Student: The target is a DUF6593 domain-containing protein from an unclassified Peniophora, possibly just one domain: MPHSKSSMRLTLSTPFLRDTELLDERTNKPVYSVSSSRFGKTTTIERAVEHETEEAETETIGTLHFGSIRSDRIAFREEKEKKVGNDYLCKVAGASEFSRQRSFVAGSGQKYEWRPVEDDWQLWQEGGYGPVAWSSAPSHDWQSGEHLVTSFEVDTHNVRSQDVDEIVVTFVYMQLRQERDIRKY

The starting binder is a nanobody: QVQLQESGGGLVQPGGSLRLSCAASGRTSPWEADGWFRQAPGKGREFVASIIWILGSTDYTDSVKGRFTISRDNAKNTMYLQMNNLKPEDTATYYCARSEFISVSNPPDGYDHWGQGTQVTVSS

The two are predicted to dock like this:
């Protein structure tokens, strides 16, 4: 992998993305938290505030709404929510009807595409030659029998800082949407 | 649009201290990497210190470890470099810099925005 030397890695405090923290691998400090409503219809993603010398604070950076009758929706901070499939995370042109690939244009103007690879997700940039973000699952956590995520990595050289929050929110969506589609509860 | 402004440079005796400031304007992301560089006459820009704000991850060049400390005042949107036990070899123009990527790099080509510099002179 041409860019394997330079990535930032977040590890999950629990392997269940719907209710977990994403921790900086180097320090084990929480960077993001993911929490879901009782039946999983709403998931909130919060980020730690950058200045630790003040009171501990978080900021909501995204809210996911999973529809049973209506389309899924994503709201970023205070922005008007986006309708998944129509406005945001659209099916990739030429992909089959059953494809899980989705594309979006980030606030920076950069176009991205989520691609499933086995049990993991990879994010690709338009004009890129490899993934710029990717998830990892444990190879041996057969005890739980559930879809697990152990880490999420971002290419530090090819991803603009302004896109990181959006990348995390869309990753959480892609993963949880997949989990709901194969739900065992 | 990011604009960076250094201040706090000056003349100091060996063993003395200075605190440099870097005021930023424009939008910020907690994933930004900021750094301090220095340049002595006739030399290239040398990495001094860096930080990724959301992570609190810092890095320092070996010659300043234990003497220099990078920090931030969130209320003022200002980064600081506290320089203690200054030596004549620390004499240089000091620059703050910001990367639009989450990369932290020793070479200056990983940084996208630069201040104009502030002079630090450690008198002999």
């Amino acid at each position: 992998m041409p860019h394997s030397k330079s990535s930032m890695r977040l590890t999950l405090s629990t392997p269940f993305l719907r209710d977990t923290e994403l921790l900086d691998e180097r320090t084990n400090k929480p960077v993001y938290s993911v929490s879901s409503s009782r039946f999983g219809k709403t998931t909130t993603i919060e980020r730690a505030v950058e200045h630790e010398t003040e009171e501990a604070e978080t900021e909501t950076i995204g809210t996911l709404h999973f529809g049973s009758i209506r389309s899924d929706r994503i709201a970023f901070r205070e922005e008007k929510e986006k309708k998944v499939g129509n406005d945001y995370l659209c099916k990739v042109a030429g992909a089959s009807e059953f494809s899980r690939q989705r594309s979006f244009v980030a606030g920076s103007g950069q176009k991205y595409e989520w691609r499933p690879v086995e049990d993991d997700w990879q994010l690709w940039q338009e004009g890129g030659y490899g993934p710029v973000a990717w998830s990892s699952a444990p190879s041996h956590d057969w005890q739980s029998g559930e879809h697990l995520v152990t880490s999420f990595e971002v290419d530090t050289h090819n991803v603009r800082s302004q896109d990181v929050d959006e990348i995390v929110v869309t990753f959480v969506y892609m993963q949880l949407r997949q989990e709901r589609d194969i739900r065992k509860y | 649009q990011v604009q960076l402004q250094e201040s706090g440079g000056g003349l100091v005796q060996p063993g003395g201290s200075l605190r440099l400031s870097c005021a930023a304007s424009g939008r910020t992301s907690p994933w930004e990497a900021d750094g301090w560089f220095r340049q002595a006459p006739g030399k290239g820009r040398e990495f001094v210190a860096s930080i990724i704000w959301i992570l609190g991850s810092t890095d320092y060049t070996d010659s300043v470890k234990g003497r220099f400390t990078i920090s931030r005042d969130n209320a003022k949107n200002t980064m600081y470099l506290q320089m203690n036990n200054l030596k004549p070899e620390d004499t240089a123009t000091y620059y703050c810099a910001r990367s639009e990527f989450i990369s932290v790099s020793n070479p200056p080509d990983g940084y996208d925005h630069w201040g104009q510099g502030t002079q630090v002179t450690v008198s002999s």

Where do they meet?

Tutor: The structures and binding outcomes here are computed predictions, not measurements. Numbering is sequential along each chain, without an antibody scheme. Binder Trp31, in CDR1, nestles among target Met8, Val31, Tyr32, Ser161 and Val164. CDR2 lies against target strand residues Asp24, Val31 and Arg47, while CDR3 follows the target loop from Thr156 to Arg160. Binder framework residue Arg72 forms a salt bridge with target Glu50.

Student: What do the binder mutations Ser57→Leu in CDR2 and Glu100→Asp in CDR3 do together?

Tutor: Predicted binding is stronger, so this mutant becomes the incumbent, the design on which further mutations are made. Ser57 only grazes target Arg26, whereas Leu57 rests against target Thr27. The shorter Asp100 keeps the salt bridge to target Arg160 and the backbone bonding to Ser161. Binder Leu55 gains a backbone hydrogen bond to target Lys29, while CDR3 loses hydrogen bonds to target Thr156 and His157. The added packing may help, but neither mutation can be credited separately.

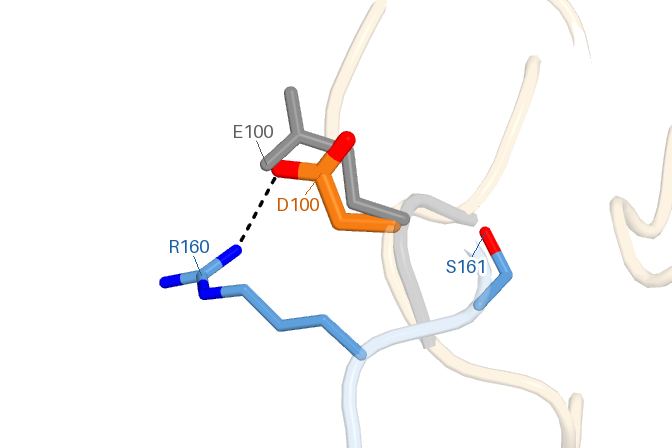
Glu100→Asp beside target Arg160 and Ser161, with the old side chain gray, the new one orange and target residues blue. Here and below, any dashes link polar atoms that lie close in one sampled model; only those that persist from model to model count as bonds in the text.

Student: What about Leu55→Ile in CDR2?

Tutor: It is predicted to be tolerated, with no gain, so the incumbent stays. Both isomers lean on target Asp24. The backbone hydrogen bond to target Lys29 disappears, apparently at little cost.

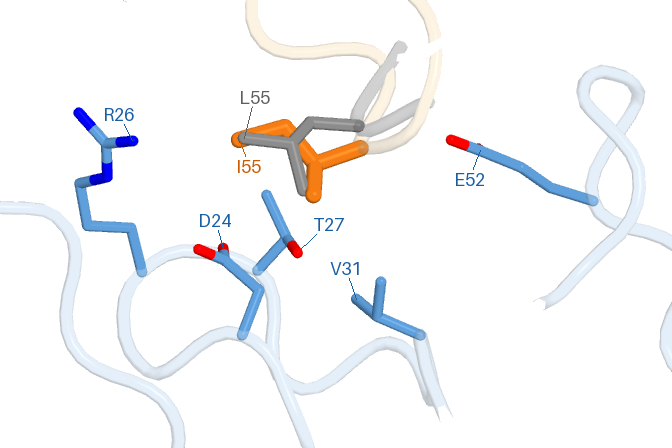
Leu55→Ile with target Asp24, Arg26, Thr27 and Val31.

Student: And Arg27→Thr with Trp31→Pro, both in CDR1?

Tutor: Predicted binding is far weaker. Binder Arg27 only brushes target Gln162, but Trp31 covers a largely hydrophobic patch and hydrogen-bonds to target Tyr32. The mutant cannot be placed reliably, so its contacts are unknown. Proline offers neither the indole's broad surface nor its hydrogen-bond donor, making it the likelier cause, although the mutations are not separated.

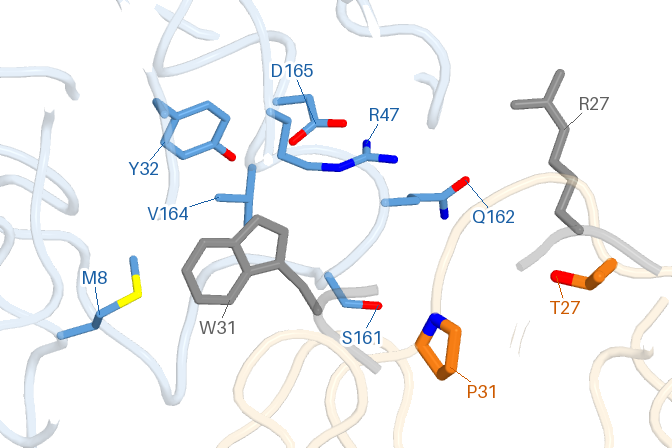
Trp31→Pro and Arg27→Thr laid onto the incumbent's pose, with target Met8, Tyr32, Gln162 and Val164.

Student: How does Phe101→Met in CDR3 fare?

Tutor: This mutant is predicted to bind worse. Phenylalanine spans target His157, Asn158, Val159 and Arg160, while methionine reaches only His157 and Arg160. A flexible chain probably covers this loop less well than a flat ring. New contacts elsewhere, with target Ala48 and Arg26, do not compensate.

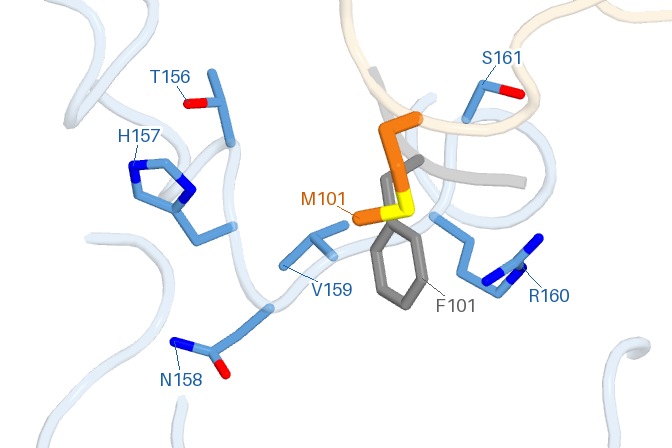
Phe101→Met beside target residues Thr156 to Ser161.

Student: What happens with Ile54→Leu in CDR2?

Tutor: Predicted binding is about the same, and the mutation is not kept. Leucine preserves the contacts with target Val31 and Arg47 and adds Ala48, so an extra contact need not bring a benefit.

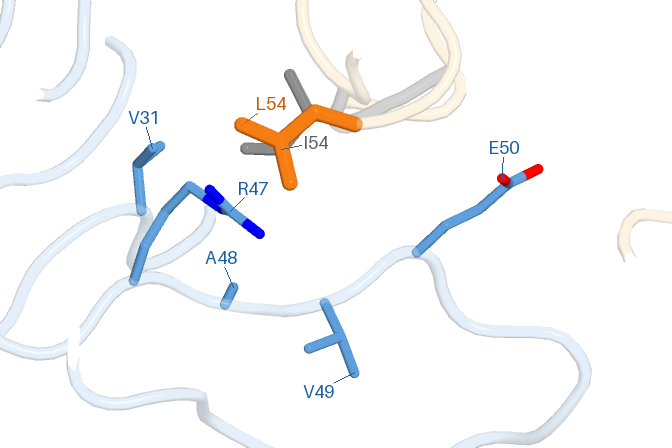
Ile54→Leu with target Val31, Arg47 and Ala48.

Student: And Phe101→Arg?

Tutor: The predicted effect is negative. Arginine gives up the ring's packing along the target loop and merely skims target Ser161. Binder Ile102 also loses target Val154, though binder Val104 picks up target Arg26 and Thr156. Lost packing is a plausible cause, and a positive charge may be unwelcome near target Arg160.

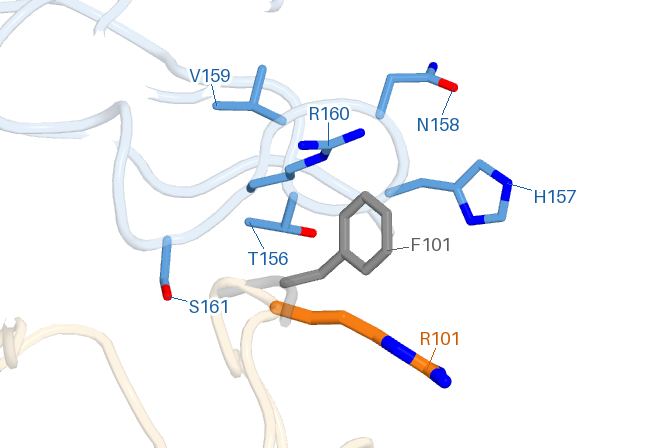
Phe101→Arg with target His157, Arg160 and Ser161.

Student: What does Phe101→Trp do?

Tutor: It is predicted to diminish binding. Tryptophan touches the same target residues as phenylalanine, His157 through Arg160, so the contacts do not explain the result. Perhaps the larger ring fits less comfortably. Phe101 stays.

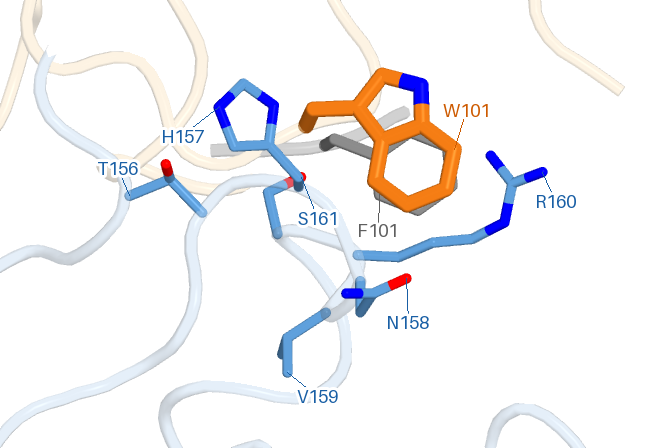
Phe101→Trp along target residues Thr156 to Ser161.

Student: Suppose Ile54→Leu comes with Ser103→Gly in CDR3?

Tutor: The predicted effect is neutral, leaving the incumbent in place. Leu54 again adds target Ala48. Ser103 has a backbone hydrogen bond with target Thr156, which glycine only just reaches. Since Leu54 alone is also neutral, the serine seems dispensable here.

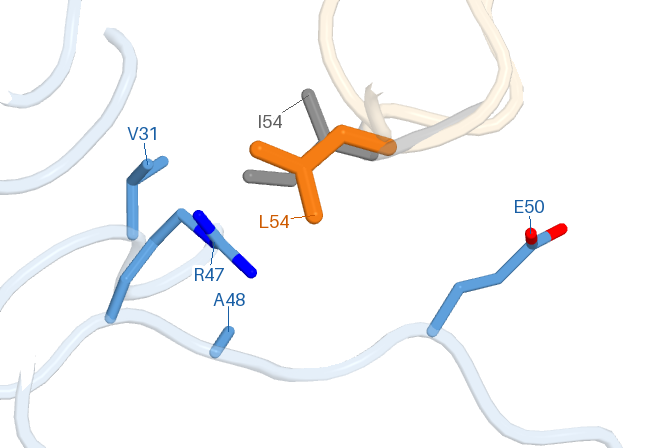
Ile54→Leu beside target Val31, Arg47, Ala48 and Glu50.

Student: How about Leu55→Phe?

Tutor: That is predicted to be damaging. The ring still meets target Asp24, but the backbone bond to target Lys29 goes, while binder Val104 gains contacts with target Met8 and Arg26. Isoleucine loses that same bond harmlessly, so the ring's bulk or shape is the more plausible problem.

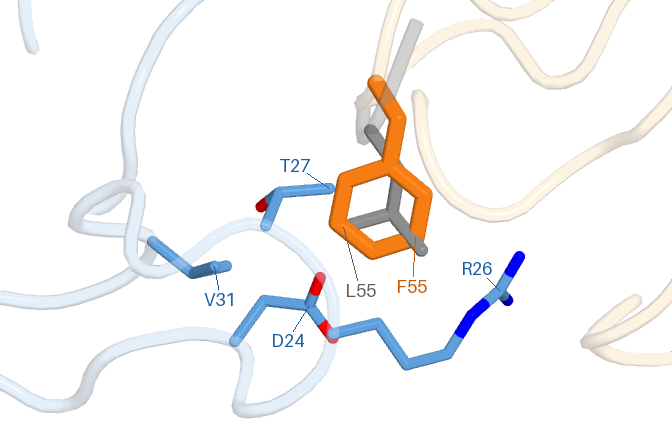
Leu55→Phe with target Asp24, Arg26, Thr27 and Val31.

Student: What if Ser29→Phe in CDR1 accompanies Ile54→Leu and Leu55→Ile?

Tutor: The combination is predicted to boost binding, and all three mutations enter the incumbent. Binder position 29 trades a hydrogen bond to the backbone of target Ser161 for ring packing against Gln162, in a target helix. Leu54 and Ile55 keep their predecessors' contacts, including the bond to target Lys29. Binder Ile102 gains target Met8 and recovers its backbone bond with target Thr156. Each CDR2 mutation is neutral alone, which points toward Phe29, but a joint effect remains possible.

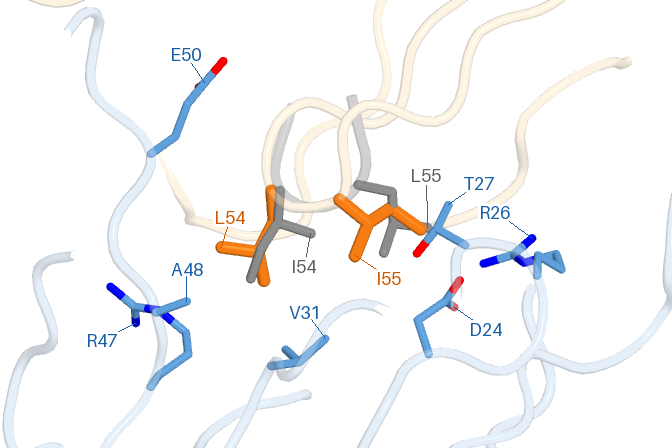
Leu55→Ile and Ile54→Leu with target Asp24, Val31 and Arg47.

Student: And Ile55→Leu together with Ser103→Leu?

Tutor: Predicted binding is weaker, so neither is kept. Binder position 55 retains its contacts. Ser103 bonds to the backbone of target Thr156 and lies against His157, whereas Leu103 has only a glancing contact with target Arg26. Binder Ile102 loses its bond to target Thr156 and its packing on Ser161, and binder Leu57 loses target Arg26. This suggests that bulk at 103 unsettles CDR3, though that mutation is not isolated.

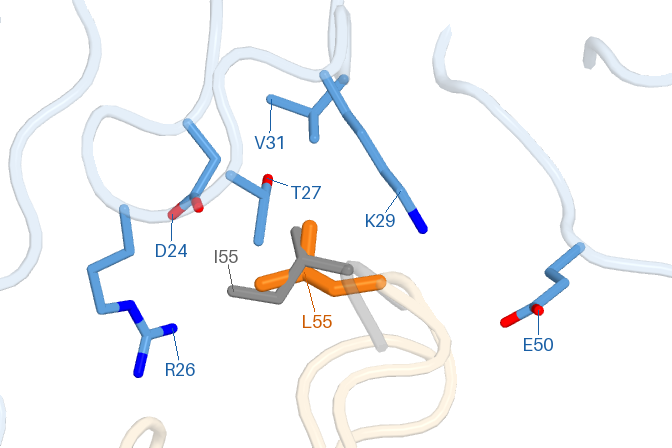
Ile55→Leu beside target Asp24, Thr27 and Lys29.

Student: What comes of Pro107→Asn in CDR3?

Tutor: It is predicted to be advantageous and joins the incumbent. Neither residue has a lasting contact with the target, so there is no direct explanation. Elsewhere, binder Ile55 settles against target Thr27 and binder Arg72 against target Glu50, while binder Ser103 loses its backbone bond to target Thr156. Removing proline's backbone constraint may let the nanobody seat differently.

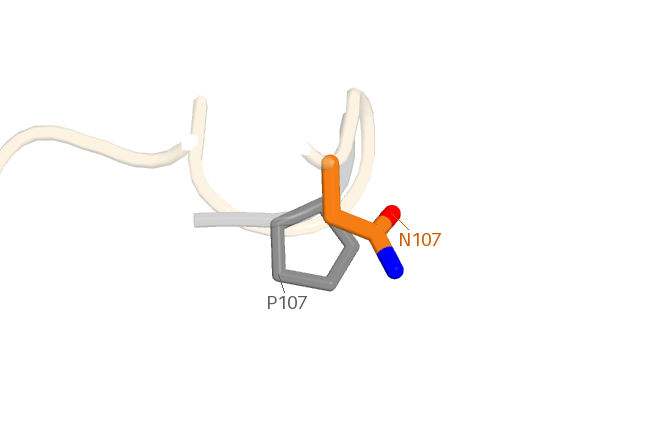
Pro107→Asn, with no target residue near enough to be drawn.

Student: What about Trp53→Lys with Leu57→Ser, both in CDR2?

Tutor: This mutant is predicted to bind far worse. Lys53 keeps tryptophan's contact with target Glu50 and adds a salt bridge, but binder Arg72 loses both its bridge and its packing there. Ser57 gives up leucine's hold on target Arg26 and Thr27, and binder Ile55 loses Thr27 too, although binder Ser103 regains its backbone bond. Lysine may simply displace an existing charge partner while serine uncovers the loop, but their shares are unknown.

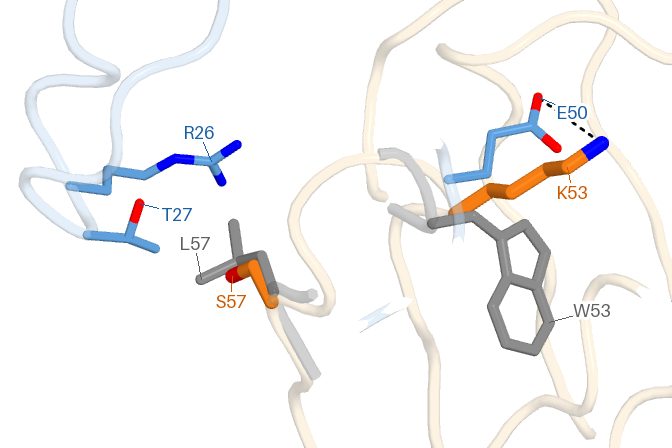
Leu57→Ser and Trp53→Lys with target Arg26, Thr27 and Glu50.

Student: How do Pro30→Ser in CDR1 and Ile102→Leu in CDR3 fare?

Tutor: Their predicted effect is negative. Serine replaces proline's packing against target Arg47 with a hydrogen bond. Leu102 retains target Val154, Thr156, Ser161 and Val164 but misses Met8. Binder Trp53 also leaves target Glu50, whose backbone gains a bond from binder Asn74. The new polar contacts may not repay the lost packing, and either mutation could be responsible.

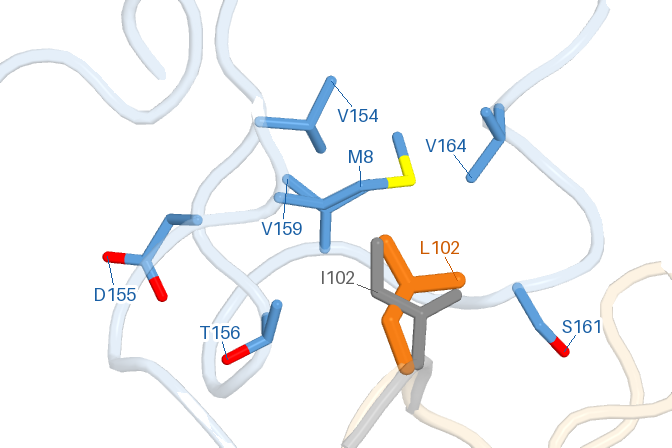
Ile102→Leu among target Met8, Val154, Thr156 and Val164.

Student: And Ile55→Thr?

Tutor: It is predicted to diminish binding greatly. Threonine still touches target Asp24 but loses Thr27 and the backbone bond to Lys29, and binder Trp53 loses target Glu50. Gains at target Tyr32 and Thr156 do not make up for this. Threonine branches like isoleucine but is smaller and polar, so this position probably needs enough aliphatic surface.

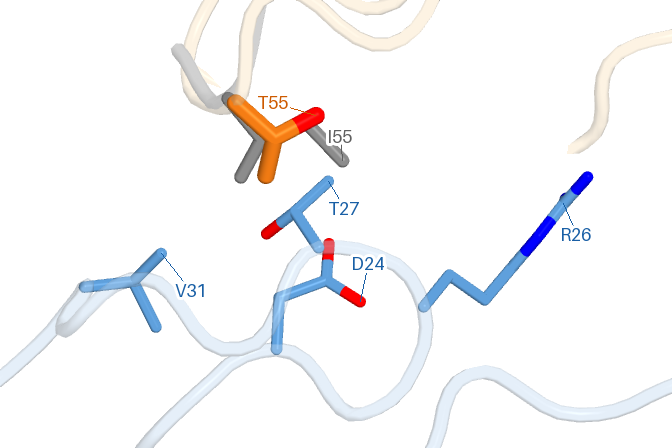
Ile55→Thr with target Asp24, Arg26, Thr27 and Val31.

Student: Which design comes out best overall?

Tutor: The incumbent carrying Ser29→Phe, Ile54→Leu, Leu55→Ile, Ser57→Leu, Glu100→Asp and Pro107→Asn. It is predicted to bind far better than the starting nanobody, with a confidently modelled interface. Its sequence is: QVQLQESGGGLVQPGGSLRLSCAASGRTFPWEADGWFRQAPGKGREFVASIIWLIGLTDYTDSVKGRFTISRDNAKNTMYLQMNNLKPEDTATYYCARSDFISVSNNPDGYDHWGQGTQVTVSS

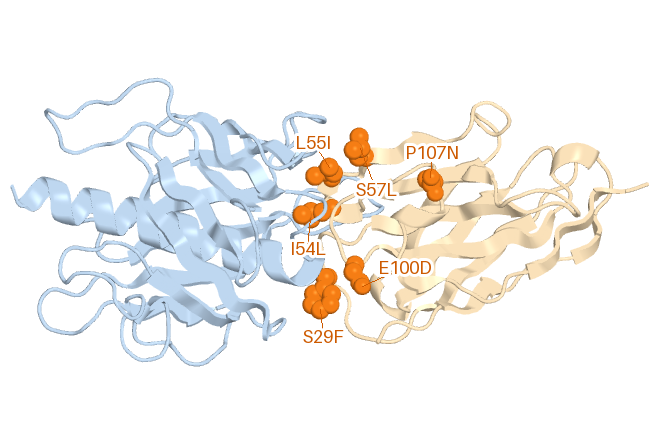
The whole final complex, with the target pale blue, the binder pale orange and side chains that differ from the start as orange spheres.

Student: So what does this target want from a binder?

Tutor: The predictions favor well-fitted hydrophobic side chains across the CDRs. The clearest evidence is for phenylalanine at binder position 101, along the target loop from His157 to Arg160, and isoleucine or leucine at 55, beside target Asp24. Either isomer also serves at 54.

Combined mutations support, less directly, binder Trp31 and Ile102 on the patch around target Met8 and Val164, along with binder Phe29, Pro30, Trp53 and Leu57. The favored design pairs binder Asp100 with target Arg160 and binder Arg72 with target Glu50. It keeps a small residue at 103 and has asparagine at 107, outside the interface.

The predictions argue against methionine, arginine or tryptophan at binder position 101, and against phenylalanine or especially threonine at 55. From paired mutations, they also advise caution with proline at 31, lysine at 53 with serine at 57, serine at 30 with leucine at 102, and leucine at 103.